The target, the antitoxin component of a toxin-antitoxin system from Pseudomonadota: MTAALVDALAQKSARLERCVHRAREELALAGNFHTDFSRQDAAILNVQRACELAIDMGNMVIAAQGWALPGSARDVFATLRQEDVIDAGLADSLARMVGFRNIAVHEYQSLDVAIVVAVIRHELDALLRFAGVLLSRQFPDSN

The starting design, a 65-residue minibinder: MSLEDRFYRLALSLMAVEDIDAETEDGKVIRERYKEFFKKLKEAKDNGEITEEAYEKLRDMVKKA

A model of the two together, with the target as the first chain:
Amino acid sequence: MTAALVDALAQKSARLERCVHRAREELALAGNFHTDFSRQDAAILNVQRACELAIDMGNMVIAAQGWALPGSARDVFATLRQEDVIDAGLADSLARMVGFRNIAVHEYQSLDVAIVVAVIRHELDALLRFAGVLLSRQFPDSN
Amino acid sequence: MSLEDRFYRLALSLMAVEDIDAETEDGKVIRERYKEFFKKLKEAKDNGEITEEAYEKLRDMVKKA
């Protein structure tokens, strides 16, 4: 893996961390998140962006390694699991987050606020762990 | 958007939070959302608003194998 790829992954990881922080911040600063539609919008957008960054990072590694091209965003994490980059539990968590992101992109107004709160409080660490795995993992250039 | 599509989207959102500890306050709320989902899904099947095939697909999608 080239130094340019490592730098690009690091930049996307930093942006992903900021998105996670911003989503958590919007929830934490709300007086009543269930009625604060501006903070809901900002939180959901930042979760969506964090998921998109994770998909981008996964695709970058897959392309650089010459592995089978994913047919969908969901397939990105299945490919990384198949190649033993991430474990099954993390792959499952990330695939479920892609499902959430698809709802956020297409049917934003229909999201249940209680589910949004639960995602922010409990599910964003999977994205941070994924970014950490990719940055810490040595991908051989000689392969 | 069809009623089956609406259930599918709700199922995806619930699956994002399926691992939350049921003893937390968020876990309790999410558990109630799961109960509502299955109740409404079965009612839709029983009323002929979705097919038996759609019901089984969506039920199994949300239930962990």

The site was a mostly helical surface where the target's hydrophobic Phe100, Ile103, Ile115, Ala118 and Val119 lay among the polar Arg96, Glu107, Asp112, Arg121 and His122. The binder met it with two helices and their connecting loop. Below, residues numbered above 65 always belong to the target, and the rest to the binder.

All structures and binding changes came from a structure prediction model, and none was measured. Each trial edited the best design so far, called the template, and was compared with it.

In trial 1, our model suggested that Leu12→Phe + Thr24→Val severely hindered recognition of the target. Leu12, in the first helix, had rested against the target's Ile103, while Thr24 in the loop had only grazed His122. The variant could not be placed reliably. An aromatic ring may have been too bulky at position 12, but the two edits were not separated, and both were dropped.

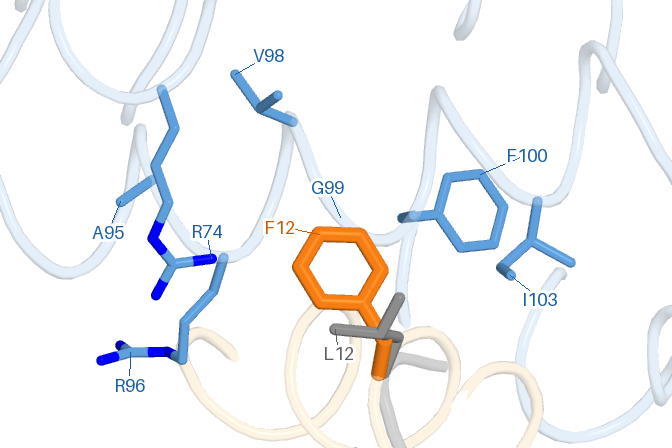
Leu12→Phe laid onto the template's pose near target Gly99, Phe100 and Ile103, with the old side chain gray, the new one orange and target residues blue. In every panel, a dashed line is a polar contact in that particular model; the text follows the consensus of the predictions, so the two can differ.

In trial 2, Ile20→Arg made for an essentially unchanged binder in the prediction. This loop position traded packing against the target's Ala118 and His122 for a salt bridge to Glu123, while the binder's Asp19 lost its bridge to Arg96. Gains and losses plausibly cancelled, and the template kept Ile20.

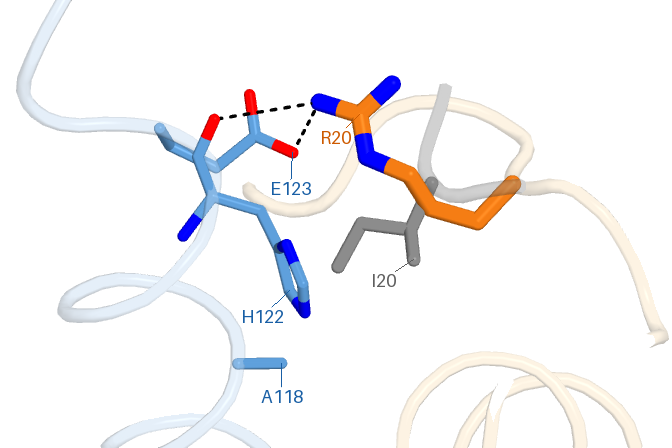
Ile20→Arg beside target Ala118, His122 and Glu123.

After Ser13→Asn + Ala16→Met in trial 3, the binder was expected to bind about as before. In the first helix, Asn13 exchanged serine's contact with target Ile115 for hydrogen bonds to the backbone of Ser110 and Asp112. Met16 kept alanine's contact with Phe100 and added Gly99 and Ile103. Losses elsewhere, including the hydrogen bond from the Met15 backbone to Arg96, may have offset these additions. Neither edit was kept.

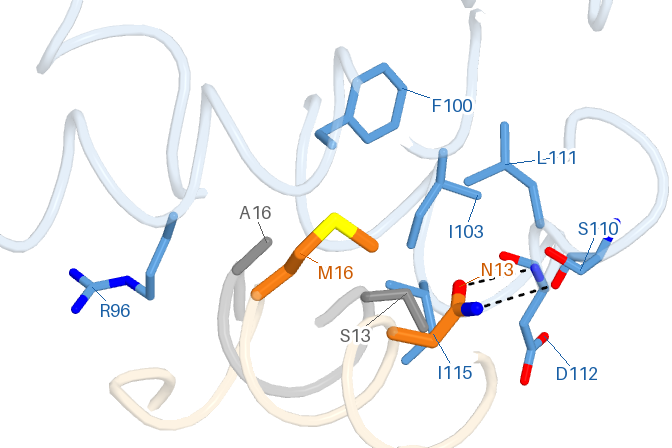
Ser13→Asn + Ala16→Met with target Phe100, Ile103, Ser110 and Asp112.

In comparison to the template, the trial 4 binder carrying Arg33→Lys showed no real change in predicted affinity. Lysine reproduced arginine's packing and salt bridge from the second helix to target Asp112, suggesting that either positive side chain served. Arg33 stayed.

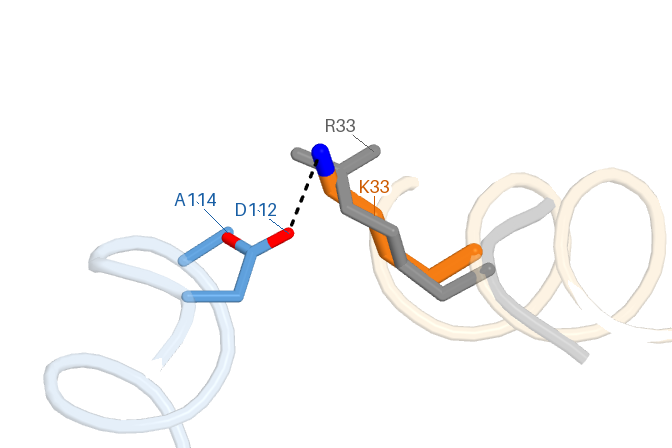
Arg33→Lys near target Asp112 and Ala114.

In trial 5, our model suggested that Leu14→Phe hindered recognition of the target. Both side chains reached from the first helix to target Ile115, so the ring found no new partner. The Met15 backbone lost its hydrogen bond to Arg96, but that had also happened in trial 3 at no net cost, so the contacts did not fully explain the result. Leu14 was retained.

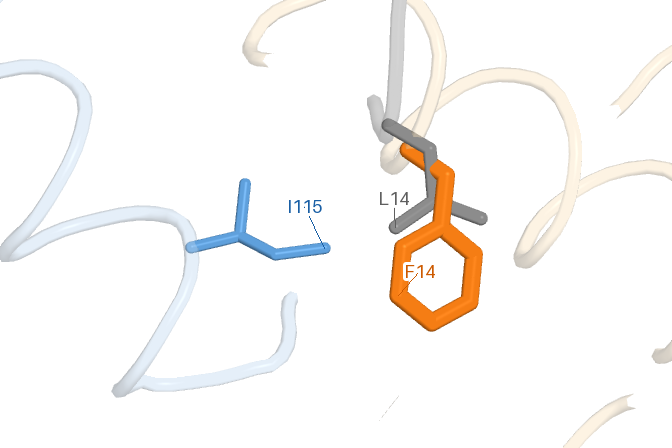
Leu14→Phe next to target Ile115.

In trial 6, Arg9→Tyr + Asp26→Trp made for a far worse predicted binder, with no dependable placement on the target. Arg9, in the first helix, had lain against target Ile103 and Glu107. Asp26, in the second, had formed a salt bridge with Arg121 and a hydrogen bond with His122. Tryptophan cannot supply that negative charge, though either edit could have been responsible. Both were discarded.

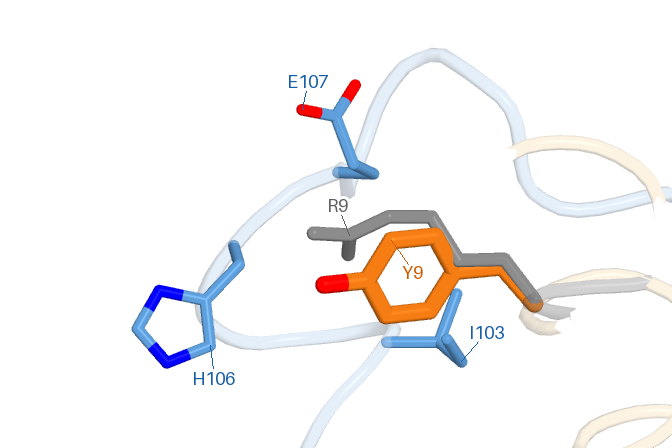
Arg9→Tyr laid onto the template's pose beside target Ile103, His106 and Glu107.

After Arg33→Asp in trial 7, the binder was predicted to bind more loosely. The salt bridge to target Asp112 disappeared, Asp33 found no lasting partner, and the binder sat differently. Since lysine had been tolerated, the likely cause was the reversal of charge opposite an acidic residue. The template stood.

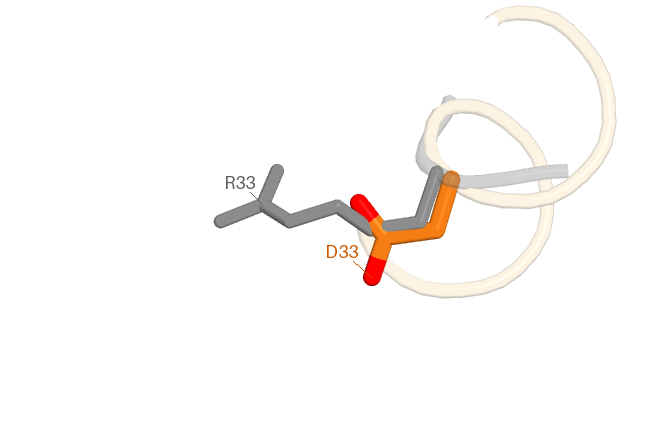
Arg33→Asp, with the old binder laid onto the new pose and no target residue near enough to draw.

Relative to the template, the trial 8 binder carrying Arg9→Glu + Asp19→Asn showed a large loss of computed affinity. Glu9 still touched target Ile103 but no longer Glu107, and in the loop Asn19 merely brushed Arg96, where aspartate had made a salt bridge. The binder's Leu12, Ala16 and Val17 also lost hydrophobic contacts. Repulsion from Glu107 and the missing bridge may both have contributed. Neither edit went forward.

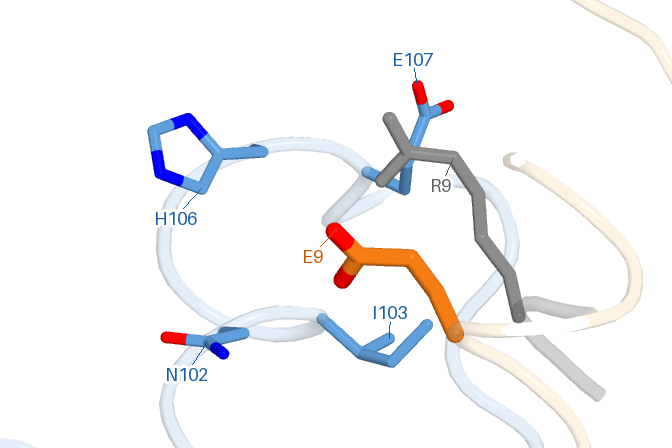
Arg9→Glu with target Asn102, Ile103, His106 and Glu107.

In trial 9, our model suggested that Glu18→Tyr + Asp19→Glu had little effect on recognition. Both original loop residues had formed salt bridges with target Arg96. Tyr18 preserved only the packing against it, while Glu19 maintained a bridge, so one acidic partner may have been enough. The template was unchanged.

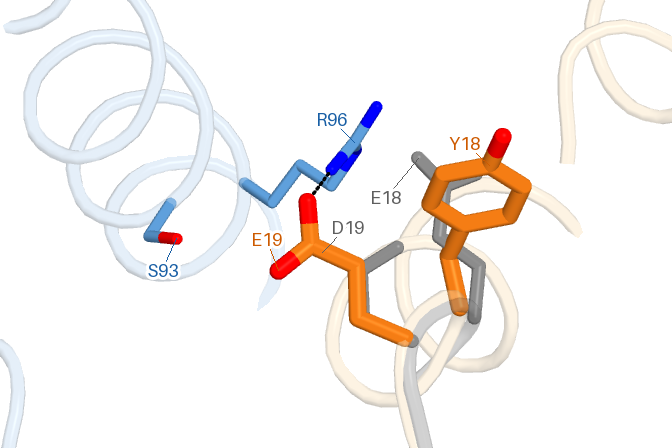
Glu18→Tyr + Asp19→Glu near target Ser93 and Arg96.

In trial 10, Leu12→Val + Val17→Gln made for a much worse binder in the model, which found no convincing bound arrangement. Leu12 had touched target Ile103, and Val17, further along the first helix, had nestled among Ile115, Ala118 and Val119. Burying a polar amide there would probably be costly, although shortening residue 12 could also have mattered. The pair was rejected.

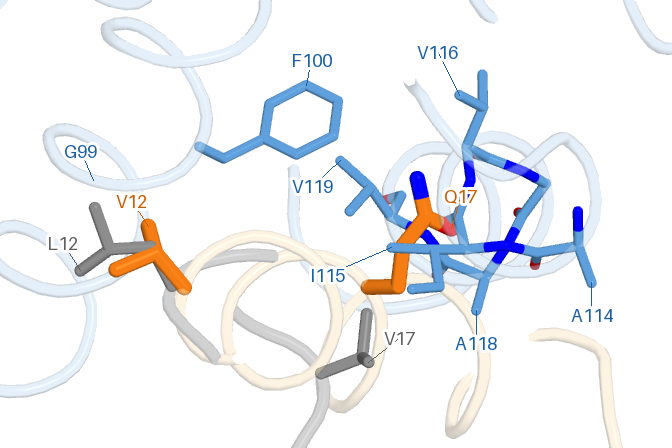
Leu12→Val + Val17→Gln laid onto the template's pose, with target Phe100, Ile115, Ala118 and Val119.

After Ser13→Gln + Ala16→Val in trial 11, the binder was predicted to bind more tightly. Gln13 kept serine's contact with target Ile115, added Ile103 and Leu111, and hydrogen-bonded to the backbone of Ser110 and Asp112. Val16 extended alanine's packing on Phe100 to Arg96 and Val119. One methylene longer than the asparagine of trial 3, glutamine apparently could bond and pack at once, though its contribution was not separated from valine's. Both edits entered the template.

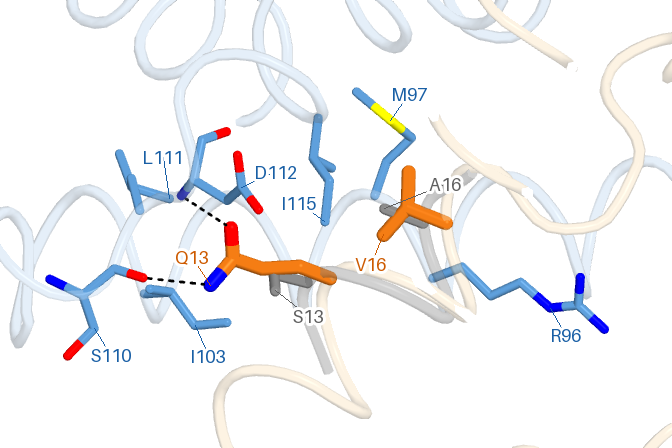
Ser13→Gln + Ala16→Val among target Arg96, Ser110, Leu111, Asp112 and Ile115.

Compared with this new template, the trial 12 binder carrying Arg9→Asn showed a gain in predicted affinity. Arg9 had packed against target Glu107 and formed a salt bridge with it, whereas Asn9 only skimmed Ile103, Glu107 and Ser110. The contacts did not explain the gain, a reminder that a visible salt bridge need not be the best use of a position. Asn9 was carried forward.

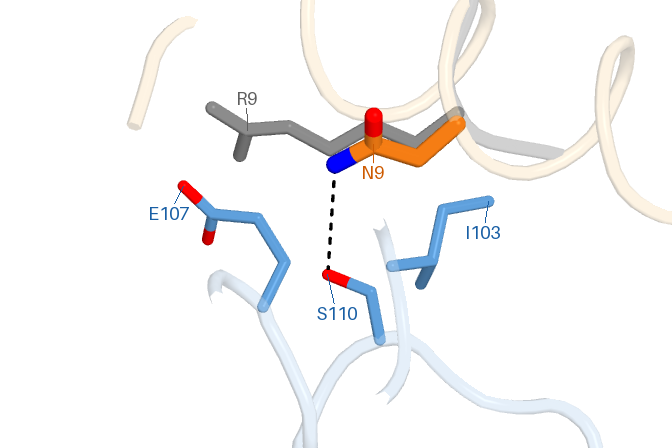
Arg9→Asn beside target Ile103, Glu107 and Ser110.

In trial 13, our model suggested that Gln13→Leu + Arg33→Met hindered recognition of the target. Leu13 added packing against target Phe100 but gave up the backbone hydrogen bonds, and Met33 touched Asp112 and Ile115 without a salt bridge. Extra hydrophobic contact seemingly did not repay the lost polar interactions. Both edits were set aside.

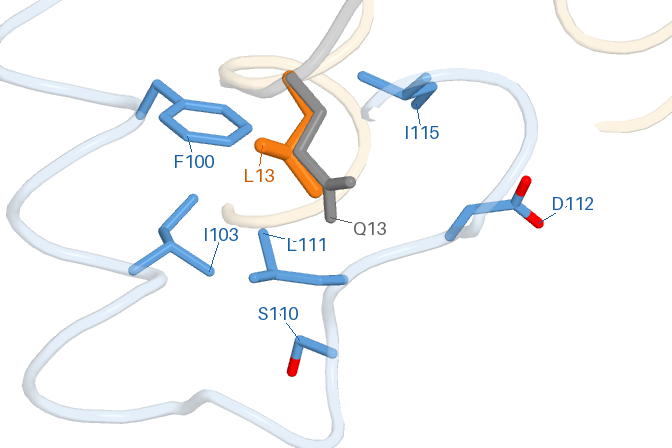
Gln13→Leu with target Phe100, Ile103, Leu111 and Ile115.

In trial 14, Arg33→Gln made for a worse predicted binder. Gln33 hydrogen-bonded to target Asp112 and leaned on Ala114, but could not replace the salt bridge. Together with the lysine, aspartate and methionine variants, this pointed to positive charge as the useful property here. Arg33 remained.

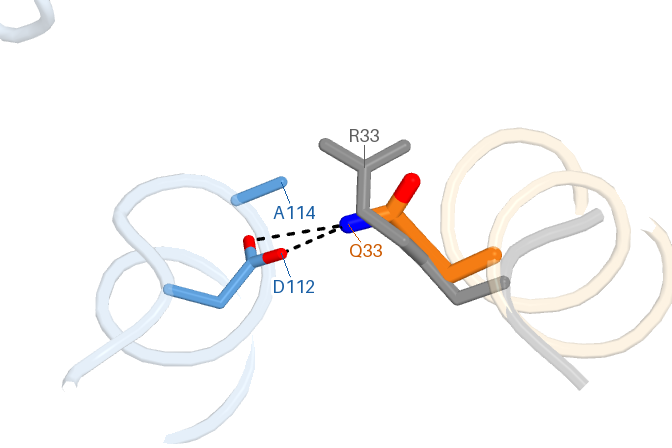
Arg33→Gln next to target Asp112 and Ala114.

After Gln13→Trp + Val17→Tyr in trial 15, the binder was expected to bind far more loosely, and no trustworthy complex emerged. Both original residues had fitted against target Ile115, with Gln13 also bonding to the neighbouring loop. Two large aromatics probably overfilled this region, and neither was adopted.

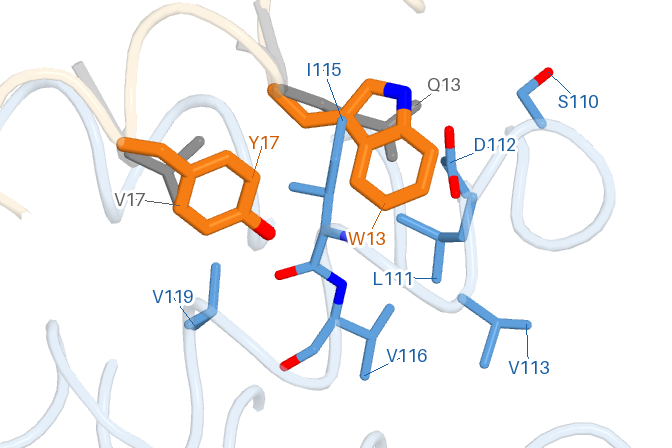
Gln13→Trp + Val17→Tyr laid onto the template's pose near target Ser110, Asp112, Ile115 and Val119.

In comparison to the template, the trial 16 binder carrying Asp5→Lys + Leu12→Ile showed a gain in modelled affinity. Asp5, early in the first helix, had made no lasting contact, whereas Lys5 lightly touched target Glu107. Ile12 kept leucine's contact with Ile103 and added Gly99. Nearby, Asn9 settled against Ile103, Glu107 and Ser110, while Gln13 left Ile103. Better charge complementarity, a closer fit at position 12, or both could have accounted for the gain. Both edits were kept.

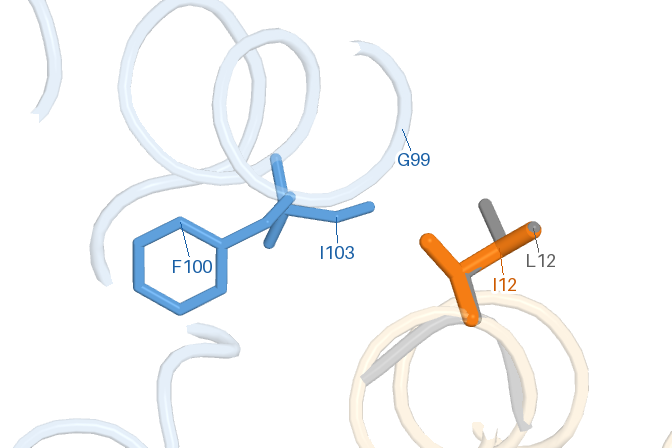
Leu12→Ile beside target Gly99, Phe100 and Ile103.

The best design overall therefore carried Asp5→Lys + Arg9→Asn + Leu12→Ile + Ser13→Gln + Ala16→Val. It had a confidently modelled interface and was predicted to bind far better than the starting design.

Its sequence: MSLEKRFYNLAIQLMVVEDIDAETEDGKVIRERYKEFFKKLKEAKDNGEITEEAYEKLRDMVKKA

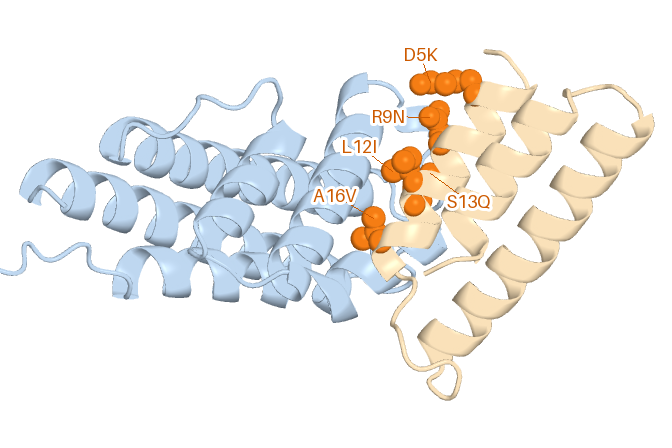
The whole final complex, with the target pale blue, the binder pale orange and side chains that differ from the start as orange spheres.

Against this target, the predictions favored a first helix of modestly sized aliphatic side chains: Ile12 on the target's Gly99 and Ile103, Leu14 on Ile115, Val16 against Arg96 and Glu123, and Val17 among Ile115, Ala118 and Val119. The binder's Ile20 and Ile30 extended that surface. Facing the target's loop, they favored neutral amides, with Asn9 hydrogen-bonding to Ser110 and Gln13 to the backbone of Ser110 and Asp112.

Around this core, the favored design matched the target's charges. The clearest case was arginine or lysine at position 33, opposite Asp112. An acidic loop residue for Arg96, Asp26 for Arg121 and Lys5 near Glu107 fitted the same pattern, though none was tested alone. The predictions disfavored phenylalanine at 14 and removal of the positive charge at 33. On the weaker evidence of paired edits, they also disfavored aromatics at 9, 12, 13, 17 and 26, an acid at 9, leucine at 13 and a polar side chain at 17.